# Fitting a helical minibinder to a sensor histidine kinase

How can a small protein cover a long, oily helical surface that is interrupted by hydroxyl groups and charges? Burying leucines and isoleucines is generally favorable, but covering a serine or lysine strips away water that something must replace. This site on a sensor histidine kinase from Francisella tularensis presents both kinds of chemistry.

The target sequence: LQKSMLSSVSHDLKTPLASILGALSSIKSYKDSFNPEQQVEILDLALTESKRLDSYIDNIIQMIKVDSGKLSLNIQNVNSNFFLT

The starting design, a 64-residue minibinder with three helices: SKIFKTIILIVAAIIGIIAALNDDDDAEELLEELLDLVDDEEKEEVKRYFRKGKKILKDILKNL

Structure prediction before any mutation:
């Protein structure tokens, strides 16, 4: 039951992670092909996507805790800093 | 770059979450790809963030 949801979350995370890794790999492999402004733009997009995943994971974790009776759900979805702190 | 490193560490923690969710070879492959993007001096810090993400989820799952 919970296992089915967690497996689905795992699969949903892999595609955006591959995209983020691809962006980082491109900067590392082709850094001389990008001017500094282009590098910042690519990194900023990758950072934005990484923060969206962090928030998504925090929401899933809160849902798991509510389902187990361990946490009251905050309806406004708390901004996640789980991995940044 | 500081932004580059920040993204690396966030991704490391997320890969740790995947490892805790699934406990299969996919997370190990992702971690290896991530480690290839950093210098040897930085690899231990990356691994620490991976372990932090993994521990966070395993602690939550242990209490289900």
């Amino acid at each position: 039951l919970q296992k089915s949801m967690l497996s689905s979350v795992s699969h949903d995370l892999k595609t955006p992670l591959a995209s983020i890794l691809g962006a980082l790999s491109s900067i590392k492999s082709y850094k001389d092909s990008f001017n500094p402004e282009q590098q910042v733009e690519i990194l900023d997009l990758a950072l934005t996507e990484s923060k969206r995943l962090d928030s998504y994971i925090d929401n899933i974790i809160q849902m798991i805790k509510v389902d187990s009776g361990k946490l009251s759900l905050n309806i406004q979805n708390v901004n996640s800093n789980f991995f940044l702190t | 770059s500081k932004i580059f490193k920040t993204i690396i560490l966030i991704v490391a923690a997320i890969i740790g979450i995947i490892a805790a969710l699934n406990d299969d070879d996919d997370a190990e492959e992702l971690l290896e790809e991530l480690l290839d993007l950093v210098d040897d001096e930085e690899k231990e810090e990356v691994k620490r963030y991976f372990r932090k993400g993994k521990k966070i989820l395993k602690d939550i799952l242990k209490n289900l």

All structures and changes in binding described here are computed, and none is measured. Each mutant is made from the running best and compared with it, and its replacements are carried forward only if it ranks higher.

## Helices 1 and 2 along the target's leucines

What does L37A, in binder helix 2, do to the starting design?

The mutant ranks far lower. Binder Leu37 rests against target Leu24, Ser25 and Lys28, and with alanine in its place the complex cannot be modelled with confidence. A lone methyl group probably cannot reach across this patch as the leucine does. Leu37 stays.

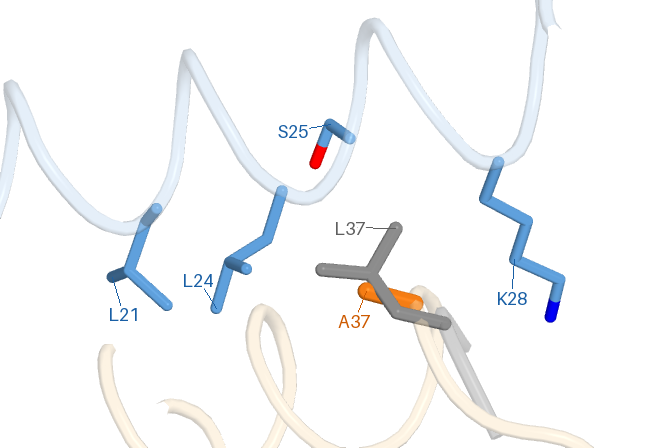
L37A beside target Leu21, Leu24, Ser25 and Lys28, with the old side chain in gray, the new one in orange and target residues in blue. Only one of the repeated predictions is pictured each time, with dashes for its possible hydrogen bonds; the description keeps to bonds found in a majority of the models.

How does the design respond to L34V in helix 2 together with K52R in helix 3?

Its rank is about the same, so neither is kept. Binder Val34 still meets target Leu21, suggesting that a shorter aliphatic group suffices there. Binder Lys52 only grazes target Thr85, and the arginine finds no lasting partner. Helix 1 picks up contacts with target Leu13 and Leu47, to no evident benefit.

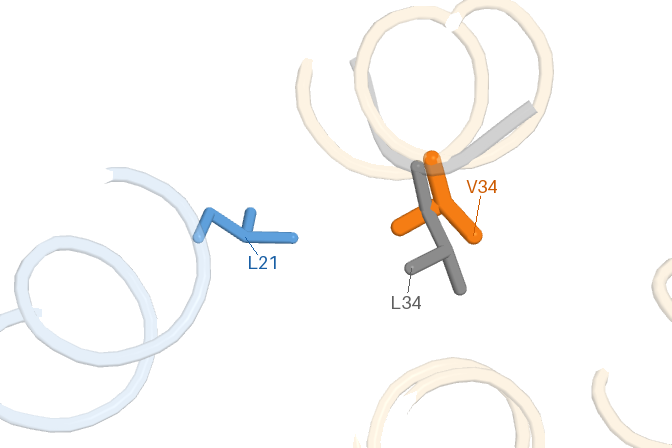
L34V next to target Leu21.

What follows from I15A and I18L, both in helix 1?

The modelled interaction gets weaker. Binder Ala15 loses a faint contact with target Leu17, while Leu18 keeps target Lys14 but trades Leu13 for Ser10. Binder Val11 also leaves target Leu17, and binder Leu37 leaves target Leu24. Reduced nonpolar packing is a plausible cause, though it cannot be assigned to either replacement. Both are dropped.

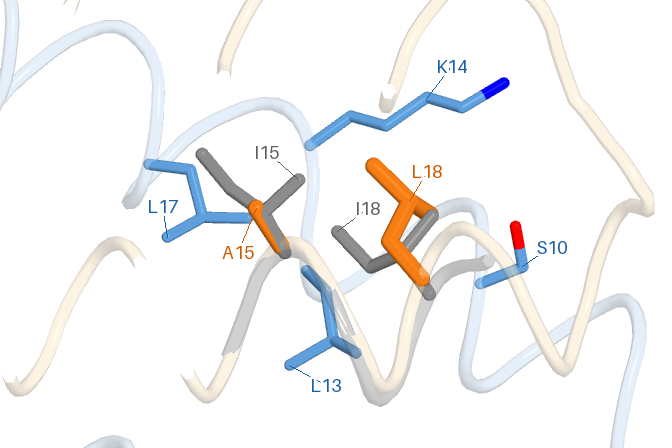
I18L and I15A with target Ser10, Leu13, Lys14 and Leu17.

Suppose helix 1 takes two glutamines, F4Q and I7Q. What is the result?

The pair is predicted to be very harmful and is discarded. Binder Phe4 and Ile7 both lie on target Leu24 and Leu43, with Ile7 extending to Ala46 and Leu47. The mutant has no reliable placement on the target, presumably because amides need hydrogen-bond partners that these hydrocarbon side chains cannot supply.

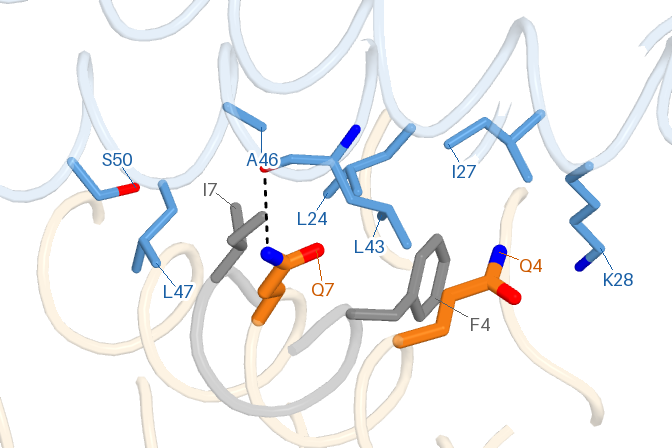
I7Q and F4Q among target residues including Leu24, Leu43, Ala46 and Leu47.

## Helix 3 and the two ends of helix 1

Where does I60Y, in helix 3, leave the design?

It ranks lower, and Ile60 stays. The binder's tyrosine keeps the isoleucine's contact with target Ile61, and both touches and hydrogen-bonds to target Lys65. Meanwhile binder Ile10 loses target Leu84, and binder Ala13 and Ile17 lose target Phe83. The bulky ring may shift the interface, so that a local gain carries a cost elsewhere.

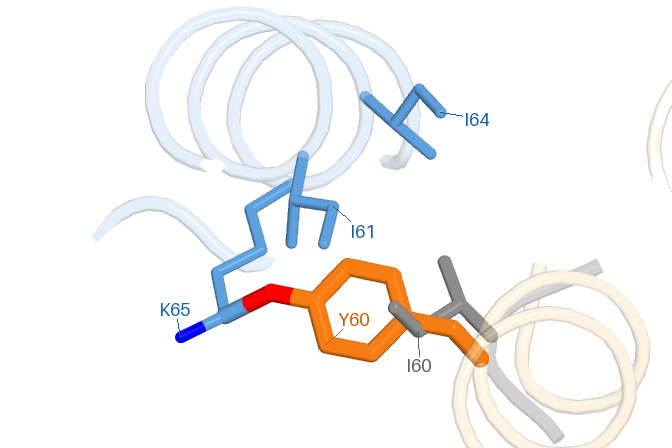
I60Y near target Ile61, Ile64 and Lys65.

What about T6F in helix 1 combined with N63Y in helix 3?

This mutant is far inferior by the score and is set aside. Binder Thr6 only brushes target Leu47 and Leu84, and binder Asn63 has a backbone hydrogen bond with target Lys70. With both rings present, no dependable complex emerges. Crowding is possible, but the original contacts do not explain so large a loss.

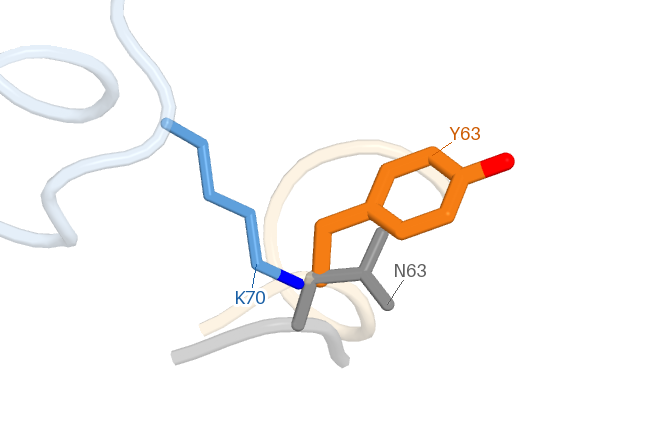
N63Y alongside target Lys70.

How do L21M in helix 1 and D26H in helix 2 fare?

The mutant is expected to be a much weaker binder, so neither is retained. Binder Leu21 sits on target Leu6 and Ser10, while binder Asp26 forms a salt bridge with target Lys14. After the replacements, the binding arrangement is uncertain. Histidine lacks the negative charge for that bridge, a likely cost, but the flexible methionine may contribute too.

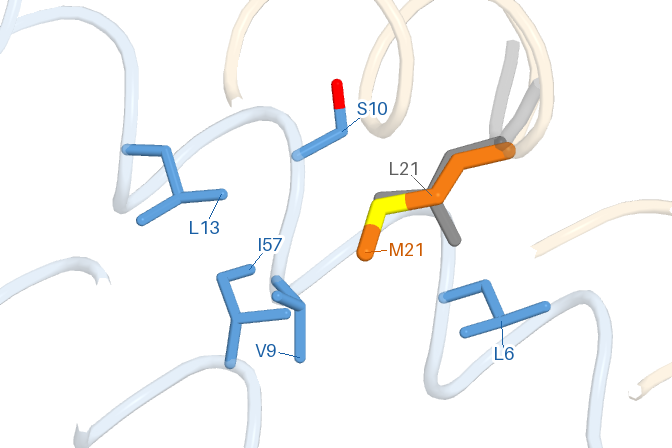
L21M in the binder, with target Leu6, Val9, Ser10, Leu13 and Ile57.

What happens with I3V in helix 1 and I60F in helix 3?

The design ranks far lower, and the starting sequence remains the running best. Binder Ile3 contacts target Leu43 and binder Ile60 contacts target Ile61, whereas the mutant cannot be placed with confidence. Both mutants with a ring at position 60 lose ground, hinting that it fits poorly, although shortening residue 3 could also matter.

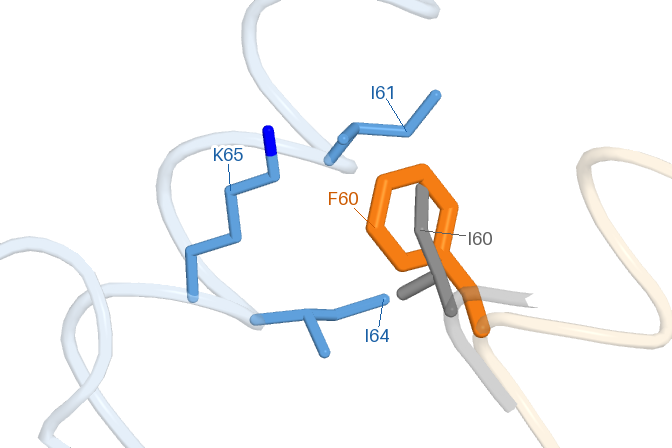
I60F near target Ile61, Ile64 and Lys65.

## Around target Ser10 and Asp58

What is the effect of L21I in helix 1 with L30M in helix 2?

The modelled interaction gets much stronger, and this mutant becomes the running best. Binder Ile21 keeps target Leu6 and Ser10. Where binder Leu30 scarcely reached target Leu17 and Leu21, Met30 settles against both. Binder Ile3 gains target Leu47 and binder Leu61 gains target Leu6, while the backbone hydrogen bond between binder Asp36 and target Lys28 disappears. Methionine's longer reach is an appealing explanation, but the isoleucine's different branching may share the credit.

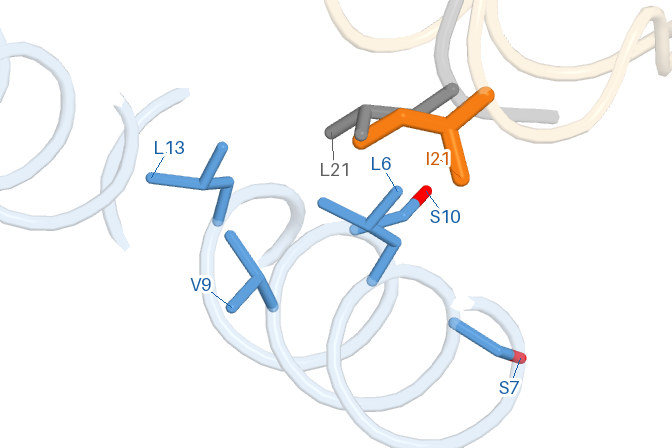
L21I in the binder, with target Leu6, Ser7, Val9, Ser10 and Leu13.

How does N22L, in the loop after helix 1, compare?

It is predicted to be very harmful, so Asn22 stays. The binder's asparagine hydrogen-bonds to target Ser10. Leucine lies against target Ser7 and Ser10 without that bond, probably covering hydroxyls while offering them no partner. A new contact between binder Val11 and target Leu21 does not compensate.

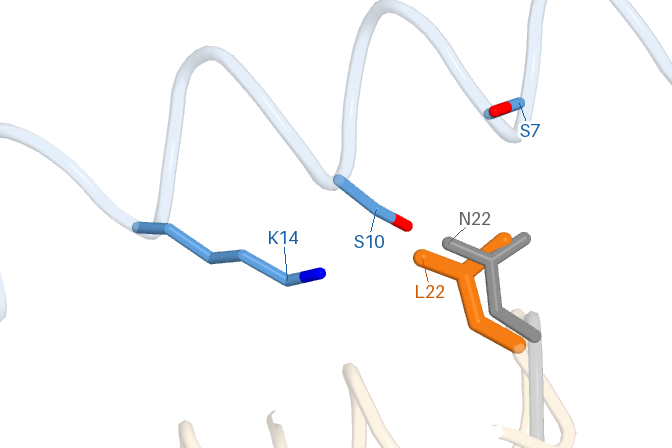
N22L beside target Ser7, Ser10 and Lys14.

What does I56K, which puts a positive charge in helix 3, bring about?

The mutant ranks higher, and Lys56 is carried forward. In the running best, binder Ile56 has no consistent contact with the target, whereas the lysine just reaches target Asp58. Attraction between opposite charges may help, as may removing an idle hydrophobic group, but so light a contact leaves the reason uncertain.

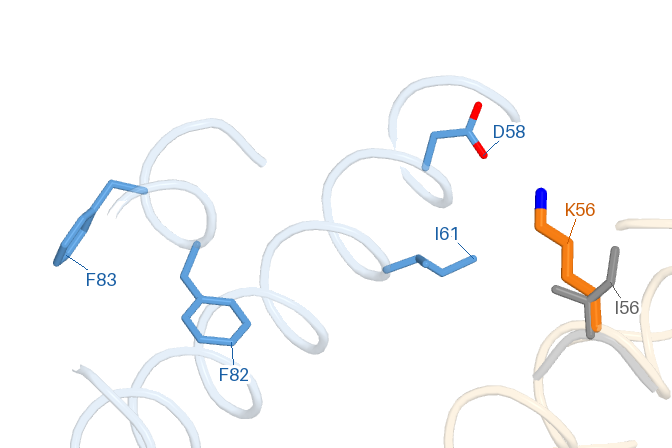
I56K with target Asp58, Ile61, Phe82 and Phe83.

## The nonpolar face of helix 1

What comes of changing both ends of helix 1 with F4L and I21T?

A much weaker binder is expected, and the pair is rejected. Binder Leu4 only skims target Leu24 and Leu43, which Phe4 covered, and binder Thr21 holds target Leu6 but loses Ser10. In the binder's loop, Asp23 bonds to target Ser10 and takes over Asp24's salt bridge to target Lys14. Binder Ile8 also loses target Leu24. Packing thins at both ends, so this mutant alone cannot show which matters more.

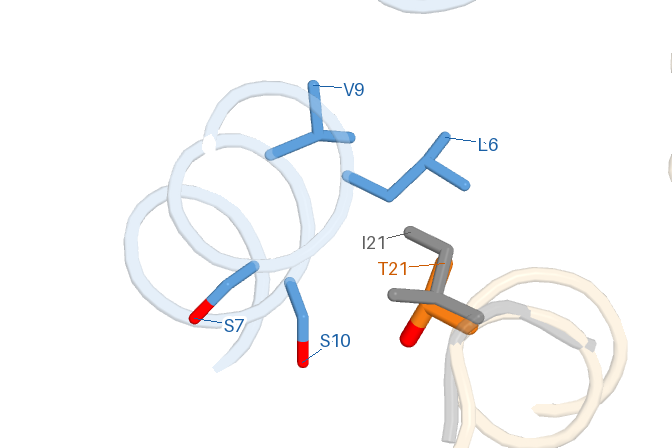
I21T beside target Leu6, Ser7, Val9 and Ser10.

How does the design take I14P in helix 1 along with L61Q in helix 3?

It is inferior by the score, and both are dropped. Binder Pro14 still meets target Leu17, Leu53 and Ile57, but Gln61 nearly loses the hold that Leu61 had on target Leu6. Binder Ile8 leaves target Leu24, while new contacts form with target Lys14, Leu17 and Ile20. Proline lacks the backbone NH that a helix uses for hydrogen bonding, so strain, the polar glutamine or both may outweigh those gains.

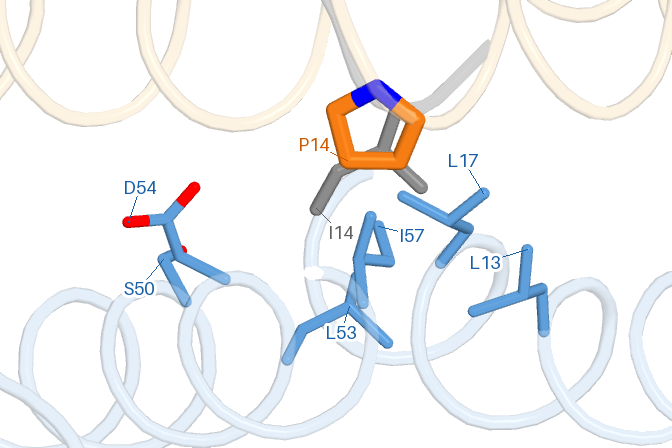
I14P among target residues including Leu17, Leu53 and Ile57.

And if I7T in helix 1 is paired with L64N at the binder's C terminus?

The rank hardly moves, leaving the running best unchanged. Binder Thr7 loses target Leu43 but keeps Leu24, Ala46 and Leu47, and its neighbor Thr6 also settles on Leu47. Binder Asn64 exchanges packing on target Ile64 for a hydrogen bond with target Ser68. Threonine branches as isoleucine does, which may preserve enough of the fit, or the two replacements may offset each other.

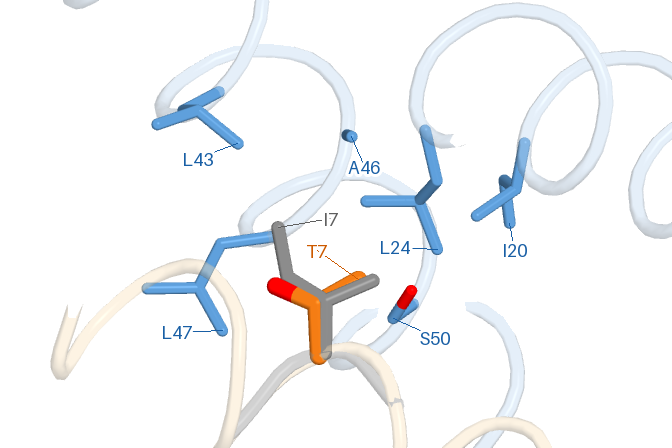
I7T among target residues including Leu24, Leu43, Ala46 and Leu47.

What do I3M and I14L, both in helix 1, do together?

The mutant is superior by the score and becomes the running best. Binder Met3 keeps target Leu43 and Leu47 and adds Asp44. Binder Leu14 has the same target partners as the isoleucine: Leu17, Leu53 and Ile57. Binder Thr6, Val11 and Lys56 gain target Leu47, Leu21 and Ile61, respectively. Both new residues favor helices more than isoleucine does and may seat this one better, but their separate effects are unknown.

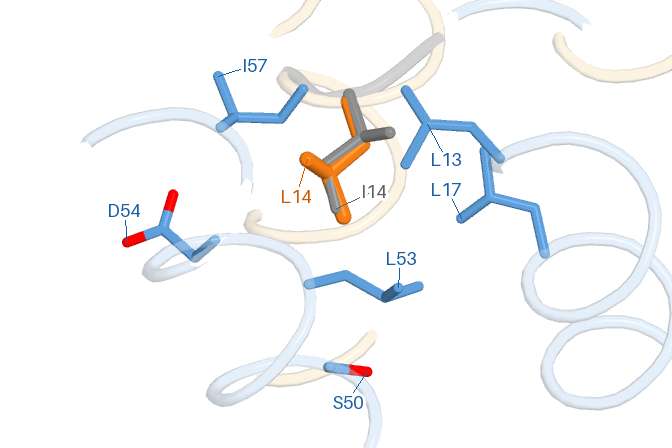
I14L among target residues including Leu13, Leu17, Leu53 and Ile57.

## The target ridge from Leu17 to Lys28

What does M30V do in helix 2?

The modelled interaction gets weaker, so Met30 stays. The binder's methionine spans target Leu17 and Leu21, while valine only just reaches Leu21. Target Lys14 loses its salt bridge with binder Asp24 and its packing with binder Asp26, and binder Lys56 slips off target Ile61. Given leucine's faint contacts here earlier, position 30 appears to reward length.

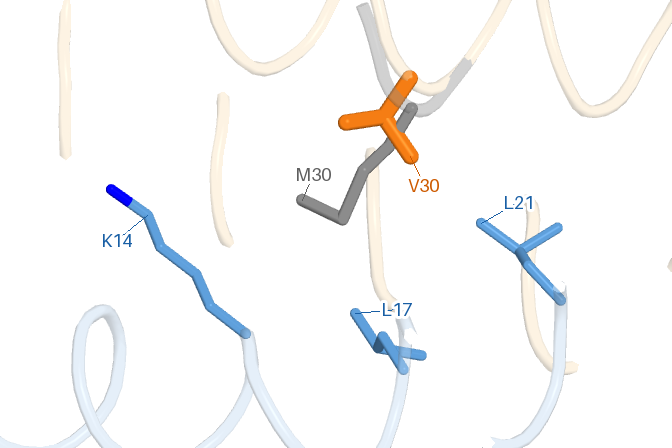
M30V with target Lys14, Leu17 and Leu21.

How does F4L in helix 1 behave on its own?

It is predicted to be harmless, but brings no clear gain and is not kept. Binder Leu4 touches target Leu24 as Phe4 does, although binder Ile8 loses that leucine, Leu37 loses a backbone hydrogen bond to target Lys28, and Lys56 loses target Ile61. This points to I21T as the likelier cause of the earlier paired loss, with the caution that the running best has since changed.

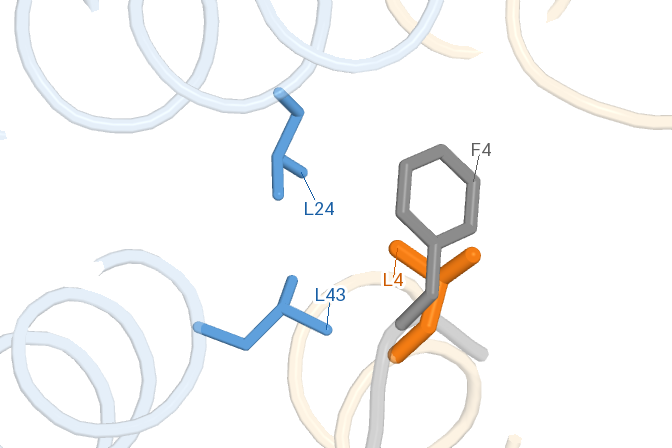
F4L next to target Leu24 and Leu43.

What happens when D36K reverses a charge in helix 2?

The mutant ranks about level with the running best and is not adopted. Binder Asp36, which by now has regained its backbone hydrogen bond with target Lys28, gives way to a lysine that only grazes that residue. Apparently neither the bond nor the negative charge contributes much.

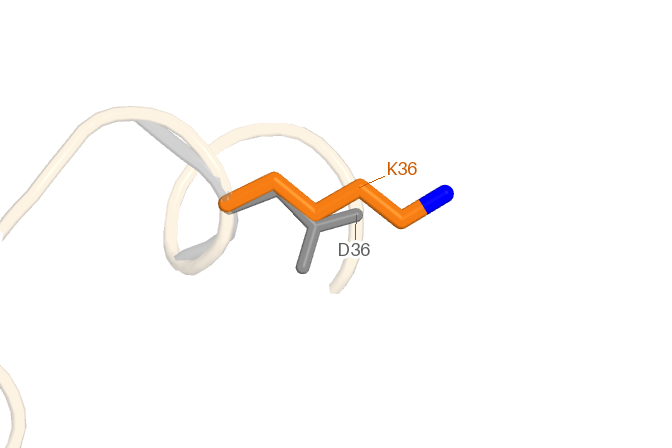
D36K, with no target residue close enough to be drawn.

What does D36S do at the same position?

Predicted binding is essentially unchanged, and Asp36 remains. Binder Ser36 likewise trades the backbone bond for a glancing contact with target Lys28. Since acidic, basic and neutral residues rank alike, this side chain probably faces mostly water.

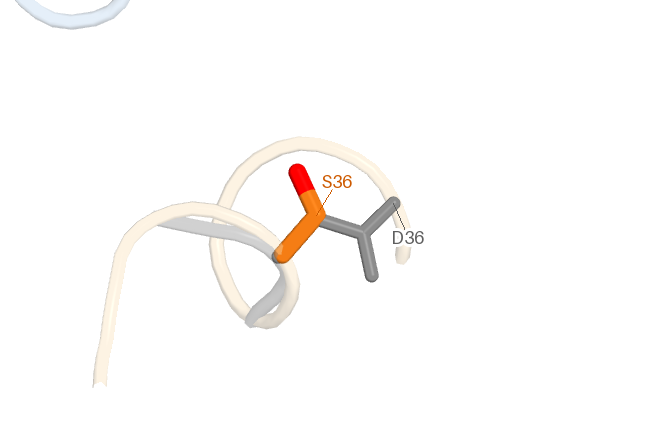
D36S, with no target residue near enough to appear.

## The interface as a whole

The best design overall carries I3M, I14L, L21I, L30M and I56K. It ranks far higher than the start, and its interface is predicted with confidence.

Its sequence: SKMFKTIILIVAALIGIIAAINDDDDAEEMLEELLDLVDDEEKEEVKRYFRKGKKKLKDILKNL

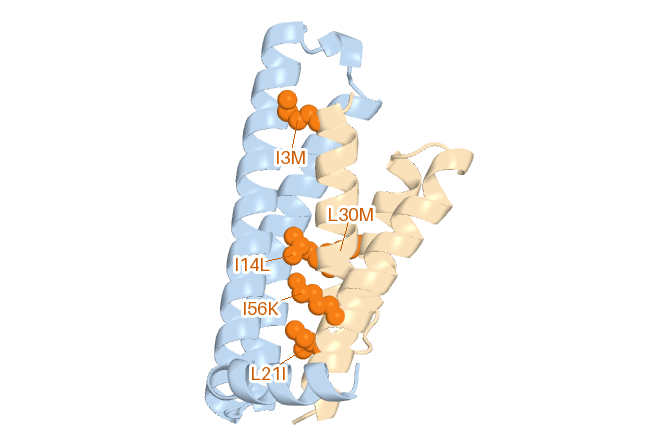
The whole final complex, with the target in pale blue, the binder in pale orange and side chains that differ from the start as orange spheres.

The predictions favor a continuous nonpolar stripe on binder helix 1. Met3 and Ile7 cover target Leu43 and Leu47, Leu14 meets target Leu17, Leu53 and Ile57, and Ile18 and Ile21 extend the stripe to target Leu13 and Leu6. On helix 2, they favor hydrophobic side chains with reach: Met30 across target Leu17 and Leu21, and Leu37 against target Leu24, Ser25 and Lys28. On helix 3, aliphatic Ile60 is preferred beside target Ile61.

Where the target turns polar, the predictions favor a matching partner. Binder Asn22 hydrogen-bonds to target Ser10, and binder Lys56 ends up in a salt bridge with target Asp58, with a single replacement supporting each residue. Binder Asp24 and Asp26 pair with target Lys14, though neither is tested alone.

Binder position 36 tolerates varied charge, and positions 4 and 34 appear to accept somewhat smaller hydrophobic groups. The predictions argue against shortening residue 30 or 37, putting leucine at 22, or placing an aromatic ring at 60. On the less direct evidence of paired replacements, they also disfavor threonine at 21, proline within helix 1, and glutamines on the nonpolar face.